# Side-chain swaps in a nanobody against a Kutzneria monooxygenase

The target was an antibiotic biosynthesis monooxygenase from Kutzneria, possibly a single domain of it: MIVVVAEILIHTGRQELFVAACRRNFEYVLKVPGCRSLRLVRGITDPACFRIVAEWENLESLTEGFFRSEEFARWREDVSDYYVDLPVVEWTVCVE

The starting binder was a 121-residue nanobody: QVQLVETGGGLVQPGGSLRLSCAASGFTLNNPLVGWARQVPGKGLEWVSYILGSKFASYQDSVKGRFTISRDNAKSTVYLQMNSLKPEDTAVYYCATATLNFFFGIRFVSWGQGTQVTVSS

Residues are numbered sequentially along each chain, without an antibody scheme. Every structure here was modelled, and every verdict on binding came from a computed assessment of the interface, not a measurement.

The site spanned a helical stretch of the target, including L59, E60, T63, E64 and F67, and a hydrophobic strand surface, including I2, V4, I8 and W91. The nanobody's CDR2 gathered around target L59, with binder Y50 hydrogen bonding to target T63 and E64. CDR3 laid L100 and the phenylalanines F102, F103 and F104 against mostly nonpolar target residues. In the framework, binder K64 formed a salt bridge with target E60, which also lay near the like-charged binder D61. Each variant was built on the current lead and compared with it, beginning with the starting design.

1. L52R replaced a CDR2 leucine that rested against target L59 and W91. The variant was expected to be a weaker binder. No reliable pose emerged, but a plausible reason was that arginine brought a charge between hydrophobic side chains that could not compensate for it.

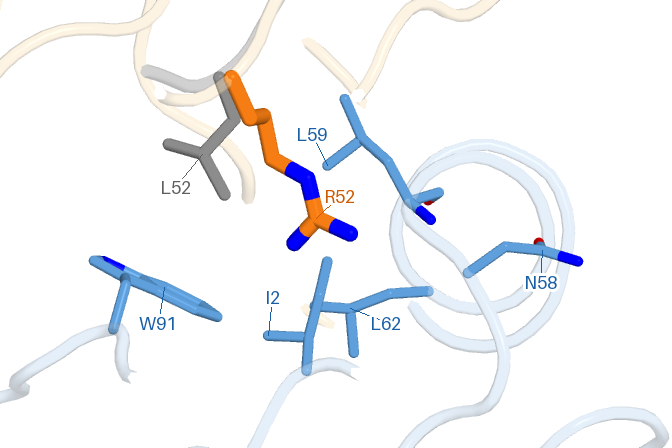
L52R, laid onto the earlier design's pose near target L59, L62 and W91, with the old side chain gray, the new one orange and target residues blue. These views use one predicted model apiece and draw its polar contacts as dashes; some don't hold up in repeat predictions, and the text doesn't count them.

2. S58L enlarged a CDR2 serine that lay against target E60. Predicted binding stayed about the same, and the swap was not kept. The leucine also contacted only E60, so its extra carbon apparently found no new hydrophobic partner.

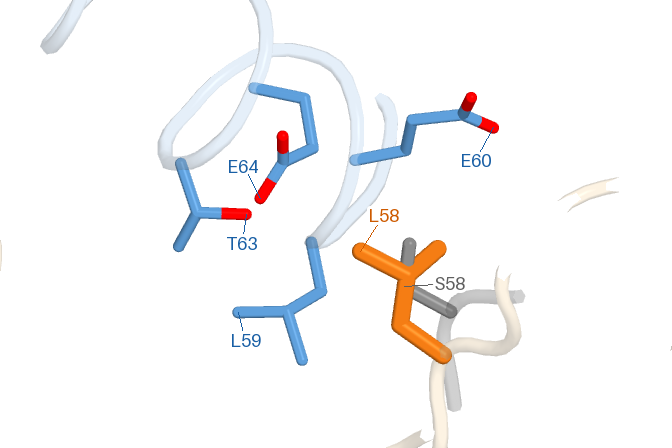
S58L beside target L59, E60, T63 and E64.

3. F56G removed a CDR2 ring that covered target I2, L59 and V93. A weaker binder was expected, and the model could not place it with confidence. Glycine probably left that nonpolar patch uncovered, and it may also have loosened the loop.

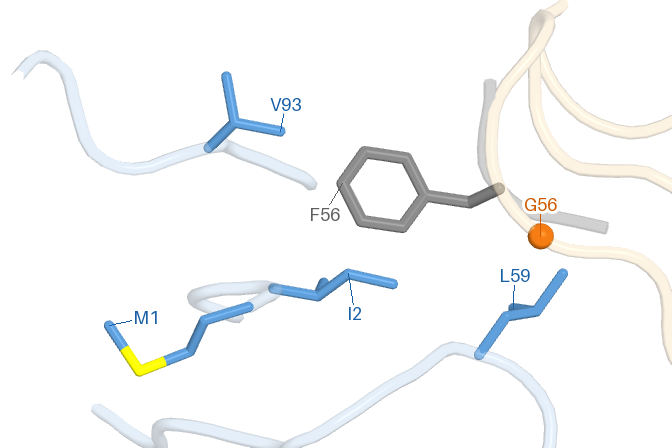
F56G with target M1, I2, L59 and V93.

4. L100E/G105F changed two CDR3 residues. Binder L100 sat against target T63, F67 and W91, with a backbone hydrogen bond to W91, while binder G105 only grazed target F67 and F72. The pair was expected to be a weaker binder and gave no dependable pose. A carboxylate among aromatic rings could have been costly, as could a bulky ring in place of glycine, but the effects were not separated.

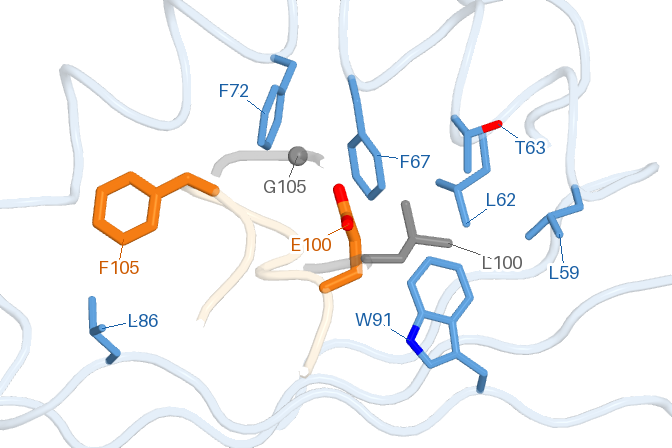
L100E/G105F among target T63, F67, F72 and W91.

5. N101I made a CDR3 asparagine hydrophobic where it had brushed target F67, P87, V89 and W91. The predicted strength was essentially unchanged. The isoleucine met target L86, and binder L100 reached target V89, but binder Y50 lost its hydrogen bonds to target T63 and E64. Gains and losses may have cancelled, and the starting design remained the current lead.

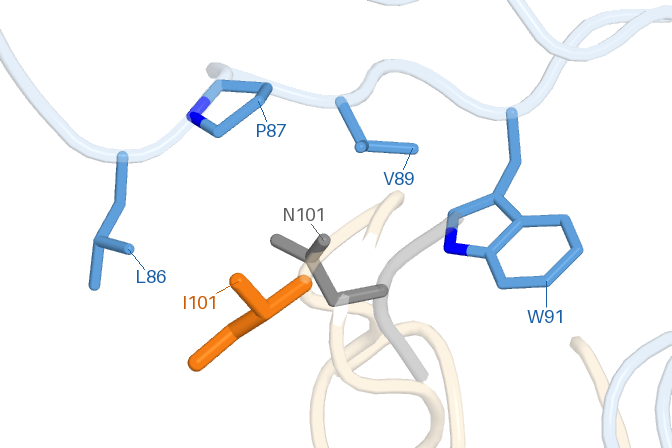
N101I near target L86, P87, V89 and W91.

6. S58V put a small branched side chain in place of the CDR2 serine next to target E60. This variant was expected to be a stronger binder and became the current lead. Valine kept the E60 contact and added target L59. Since leucine had brought no benefit in variant 2, the gain probably depended on a compact shape as well as hydrophobicity.

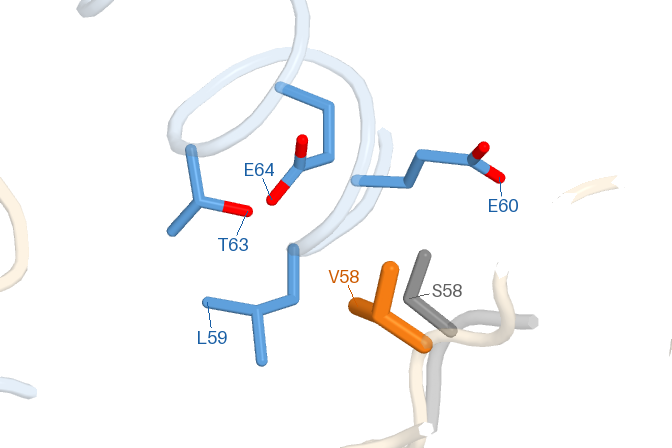
S58V beside target L59, E60, T63 and E64.

7. F56N/I106L altered the CDR2 ring over target I2, L59 and V93, along with a CDR3 isoleucine touching target T63. The prediction was for a binder of similar strength, so neither swap was adopted. Binder N56 retained target I2 and L59, binder L106 only skimmed target E64, and binder F103 gained target Y83. In this setting, the aromatic ring at position 56 seemed dispensable.

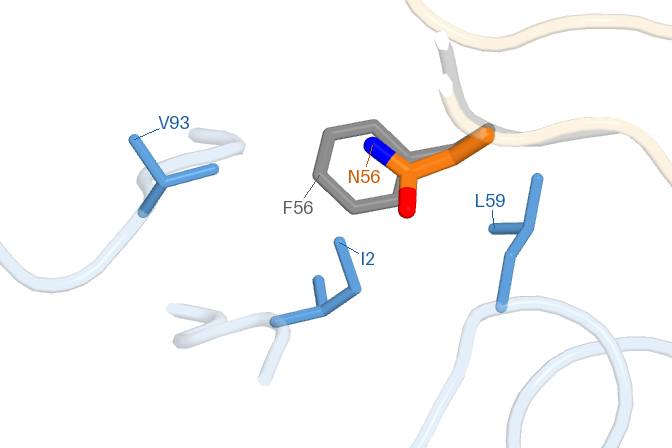
The F56N swap with target I2, L59 and V93.

8. F102N/G105H introduced two polar side chains into CDR3. In the current lead, binder F102 lay among target F72, W75, Y83 and P87, and binder G105 was at the fringe of target F67 and F72. The result was expected to be a much weaker binder, with no trustworthy pose. Asparagine may have suited the aromatic surroundings poorly, or histidine may have crowded the loop. Both variants that replaced G105 fared badly, but each carried another swap.

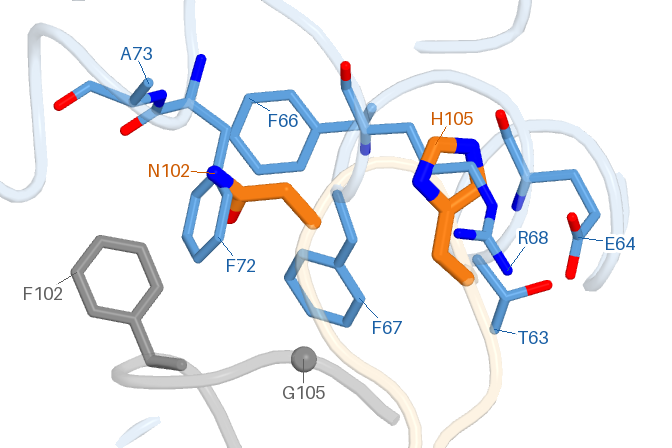
F102N/G105H, laid onto the earlier design's pose near target F66, F67, R68 and F72.

9. F102L/I106L exchanged the CDR3 ring among target F72, W75, Y83 and P87, and the isoleucine at target T63, for leucines. Together they were expected to make a stronger binder, and both entered the current lead. Binder L102 contacted target A6, F67, Y83 and P87 and made a backbone hydrogen bond to target S80, which binder F103 now touched too. Binder L106 made only glancing contact with target E64. The loop may have settled more comfortably, though neither swap could be credited alone.

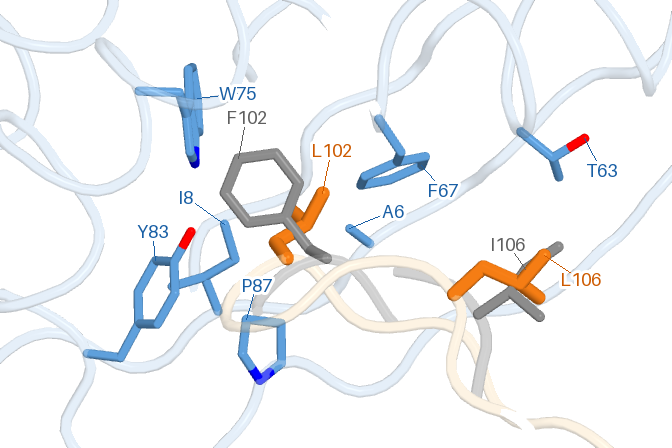
F102L/I106L with target A6, T63, F67, Y83 and P87.

10. F56N, on its own, replaced the CDR2 phenylalanine spanning target I2, L59 and V93. Expected binding hardly moved, and F56 was retained. The asparagine held only target L59. Compared with glycine in variant 3, this suggested that a modest side chain could suffice here.

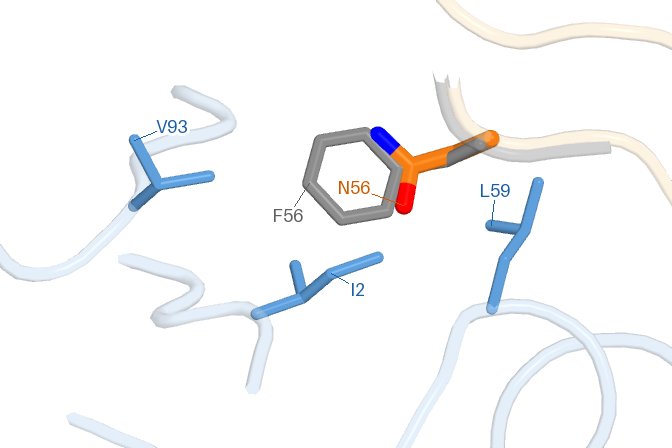
F56N with target I2, L59 and V93.

11. F104T shrank a CDR3 phenylalanine that by now only brushed target F72 and R76. A stronger binder was expected, and this variant became the current lead. Threonine itself made just light contact with target F72, R76 and L86, but its neighbors shifted. Binder N101 met target L86 and hydrogen bonded to the backbone of target P87. Binder L102 gave up target F67 and P87 and gained a backbone hydrogen bond to target W75, while binder F103 lost one to target R76. Removing an underused ring probably let the loop reseat.

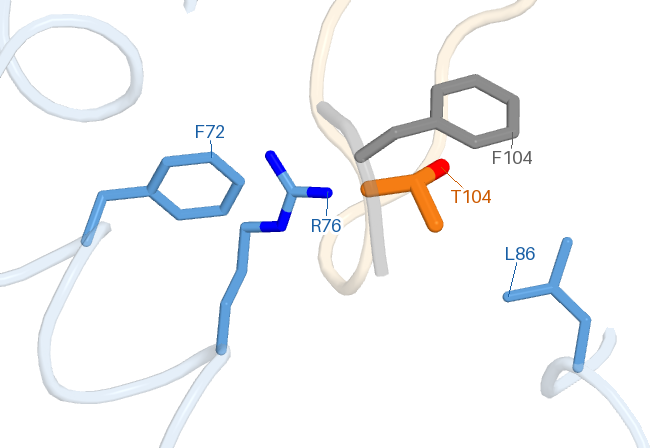
F104T near target F72, R76 and L86.

12. L102F restored the original CDR3 ring where leucine's main contact was the backbone hydrogen bond to target W75. The variant was expected to bind about as well as the current lead, which stayed in place. Phenylalanine kept that bond and reached target V4, W56, L62, F66, W75 and V89. The contacts did not explain why so much added packing brought no gain.

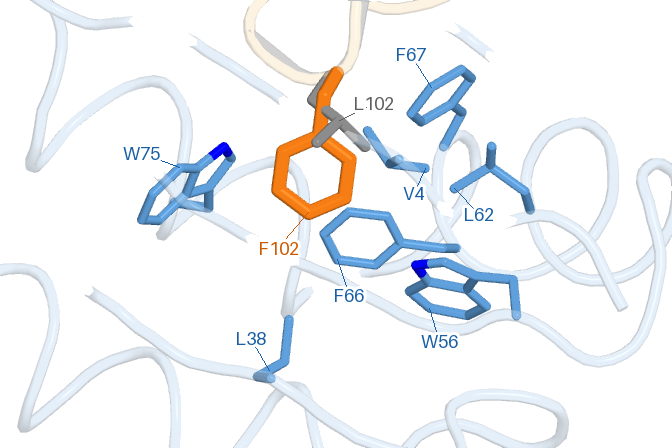
L102F among target V4, W56, L62, F66 and W75.

13. V took the place of the CDR2 ring over target I2, L59 and V93 in F56V. No real change in strength was predicted, and the swap was left behind. Valine still touched target I2 and L59, although binder Y50 lost its L59 contact. As with asparagine, partial coverage of the patch appeared to be enough.

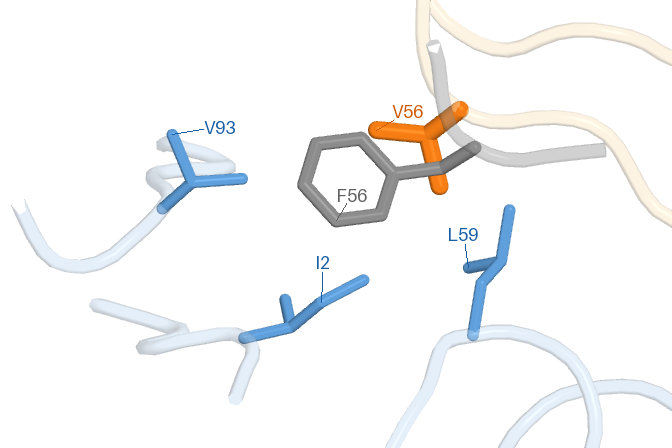
F56V with target I2, L59 and V93.

14. F56N/L102F replaced both the CDR2 ring on target I2, L59 and V93 and the CDR3 leucine whose backbone bonded to target W75. The combination was expected to be a far weaker binder. Binder N56 kept only target L59, and binder F102 lay against target F72 and W75, away from the pocket it had filled in variant 12. Binder N101, F103 and L106 lost target L86, W75 and T63, respectively, though binder L100 gained T63. Each swap had been tolerated separately, F56N on an earlier lead, so changing both loops together may have unsettled the fit.

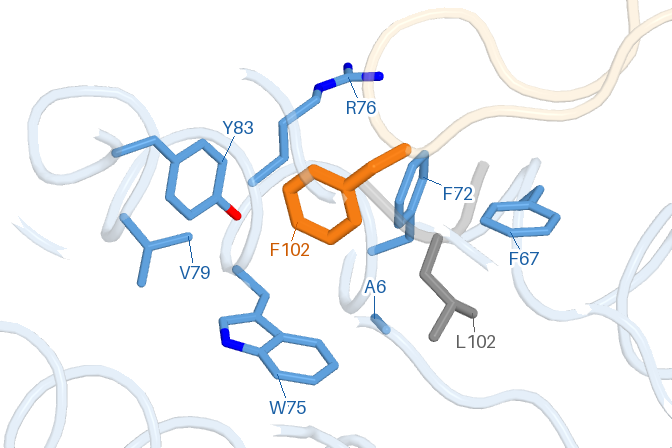
The L102F swap near target F67, F72, W75 and Y83.

15. G53N/F56N placed two asparagines in CDR2, at a glycine with no steady target contact and at the ring over target I2, L59 and V93. Here a much weaker binder was expected. Binder N53 grazed target V93, and binder N56 touched target I2 and L59, hydrogen bonding to the L59 backbone. Despite some new packing elsewhere, binder L52 lost target L59 and binder N101 lost its bond to target P87. The loop may have needed glycine's flexibility, but G53N was never tried alone, nor was F56N on this lead.

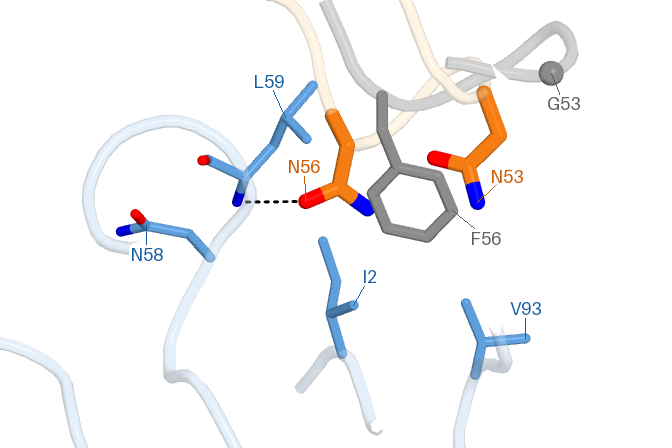
G53N/F56N with target I2, N58, L59 and V93.

16. Y50A/V58L changed two CDR2 residues facing the target helix. Binder Y50 touched target L59 and T63 and hydrogen bonded to T63 and E64, while binder V58 touched target L59 and E60. This pair was expected to be a substantially weaker binder. Alanine made no steady contact, and although leucine extended to target T63, binder F56 lost target L59 and binder L106 lost T63. Losing the tyrosine's packing and hydrogen bonds was a likely cause, but giving up the favored valine could also have contributed.

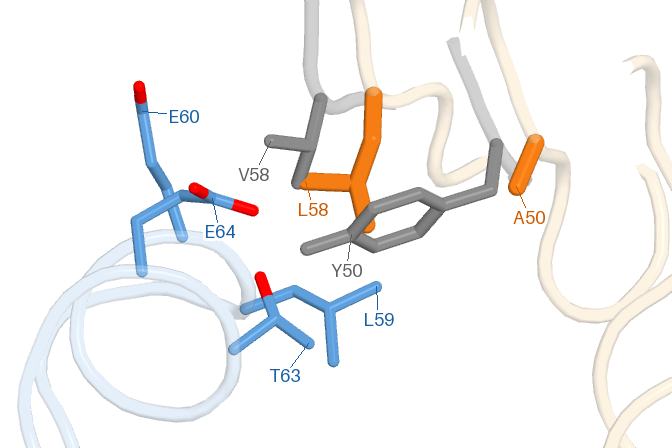
Y50A/V58L beside target L59, E60, T63 and E64.

17. A98G/L102F paired a swap at a CDR3 alanine lacking steady target contact with one at the leucine bonded through its backbone to target W75. Predicted binding was level with the current lead, and neither swap was kept. Binder G98 made no steady contact either, while binder F102 filled the same pocket as in variant 12. The matching outcomes suggested that A98G mattered little.

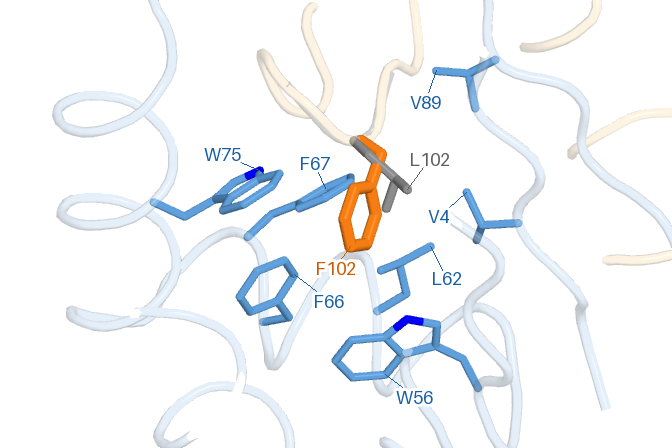
The L102F swap among target V4, W56, L62, F66, W75 and V89.

18. L100Y enlarged the CDR3 leucine lying against target F67 and W91. The variant was expected to be a far weaker binder. Tyrosine kept both contacts and added target V89, but the hydrogen bonds from binder N101 to target P87 and from binder L102 to target W75 disappeared, as did binder F103's contact with W75. The larger ring probably displaced the rest of the loop.

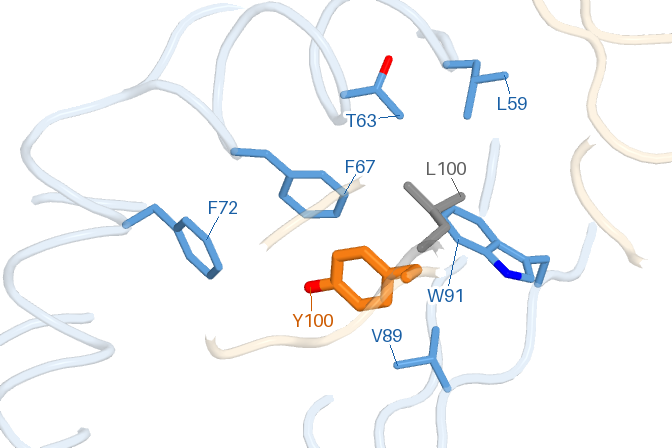
L100Y near target F67, V89 and W91.

The best design overall was variant 11, carrying S58V/F102L/F104T/I106L. Its modelled interface was confident, and it was expected to be a far stronger binder than the starting nanobody.

Final sequence: QVQLVETGGGLVQPGGSLRLSCAASGFTLNNPLVGWARQVPGKGLEWVSYILGSKFAVYQDSVKGRFTISRDNAKSTVYLQMNSLKPEDTAVYYCATATLNLFTGLRFVSWGQGTQVTVSS

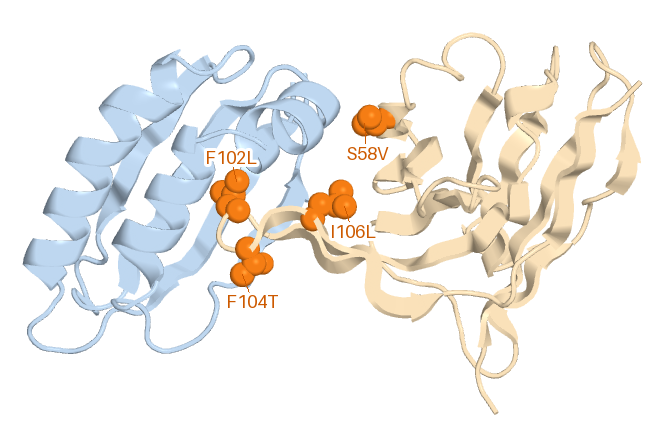
The final complex, with the target pale blue, the binder pale orange and the side chains that differ from the start as orange spheres.

The predictions favored nonpolar cover around target L59 and W91, supplied by binder L52 and a compact valine at binder position 58. Binder position 56 accepted phenylalanine, valine or, in some settings, asparagine, but not glycine. Along the target helix, the best model kept binder Y50 hydrogen bonded to target T63 and E64, and binder K64 paired with target E60.

In CDR3, the predictions favored leucine at position 100 against target F67 and W91, leucine or phenylalanine at 102, and threonine over phenylalanine at 104. Binder F103, never varied, covered target I8, W75, V79, Y83 and P87. The hydrogen bonds from binder N101 to target P87 and from binder L102 to target W75 appeared worth preserving.

The modelled outcomes argued against charge in the hydrophobic contacts and against extra bulk at binder position 100. Replacing binder Y50, G53 or G105 also looked risky, although that evidence came only from paired swaps. Additional contacts did not reliably improve predicted binding, and swaps tolerated separately were not always tolerated together.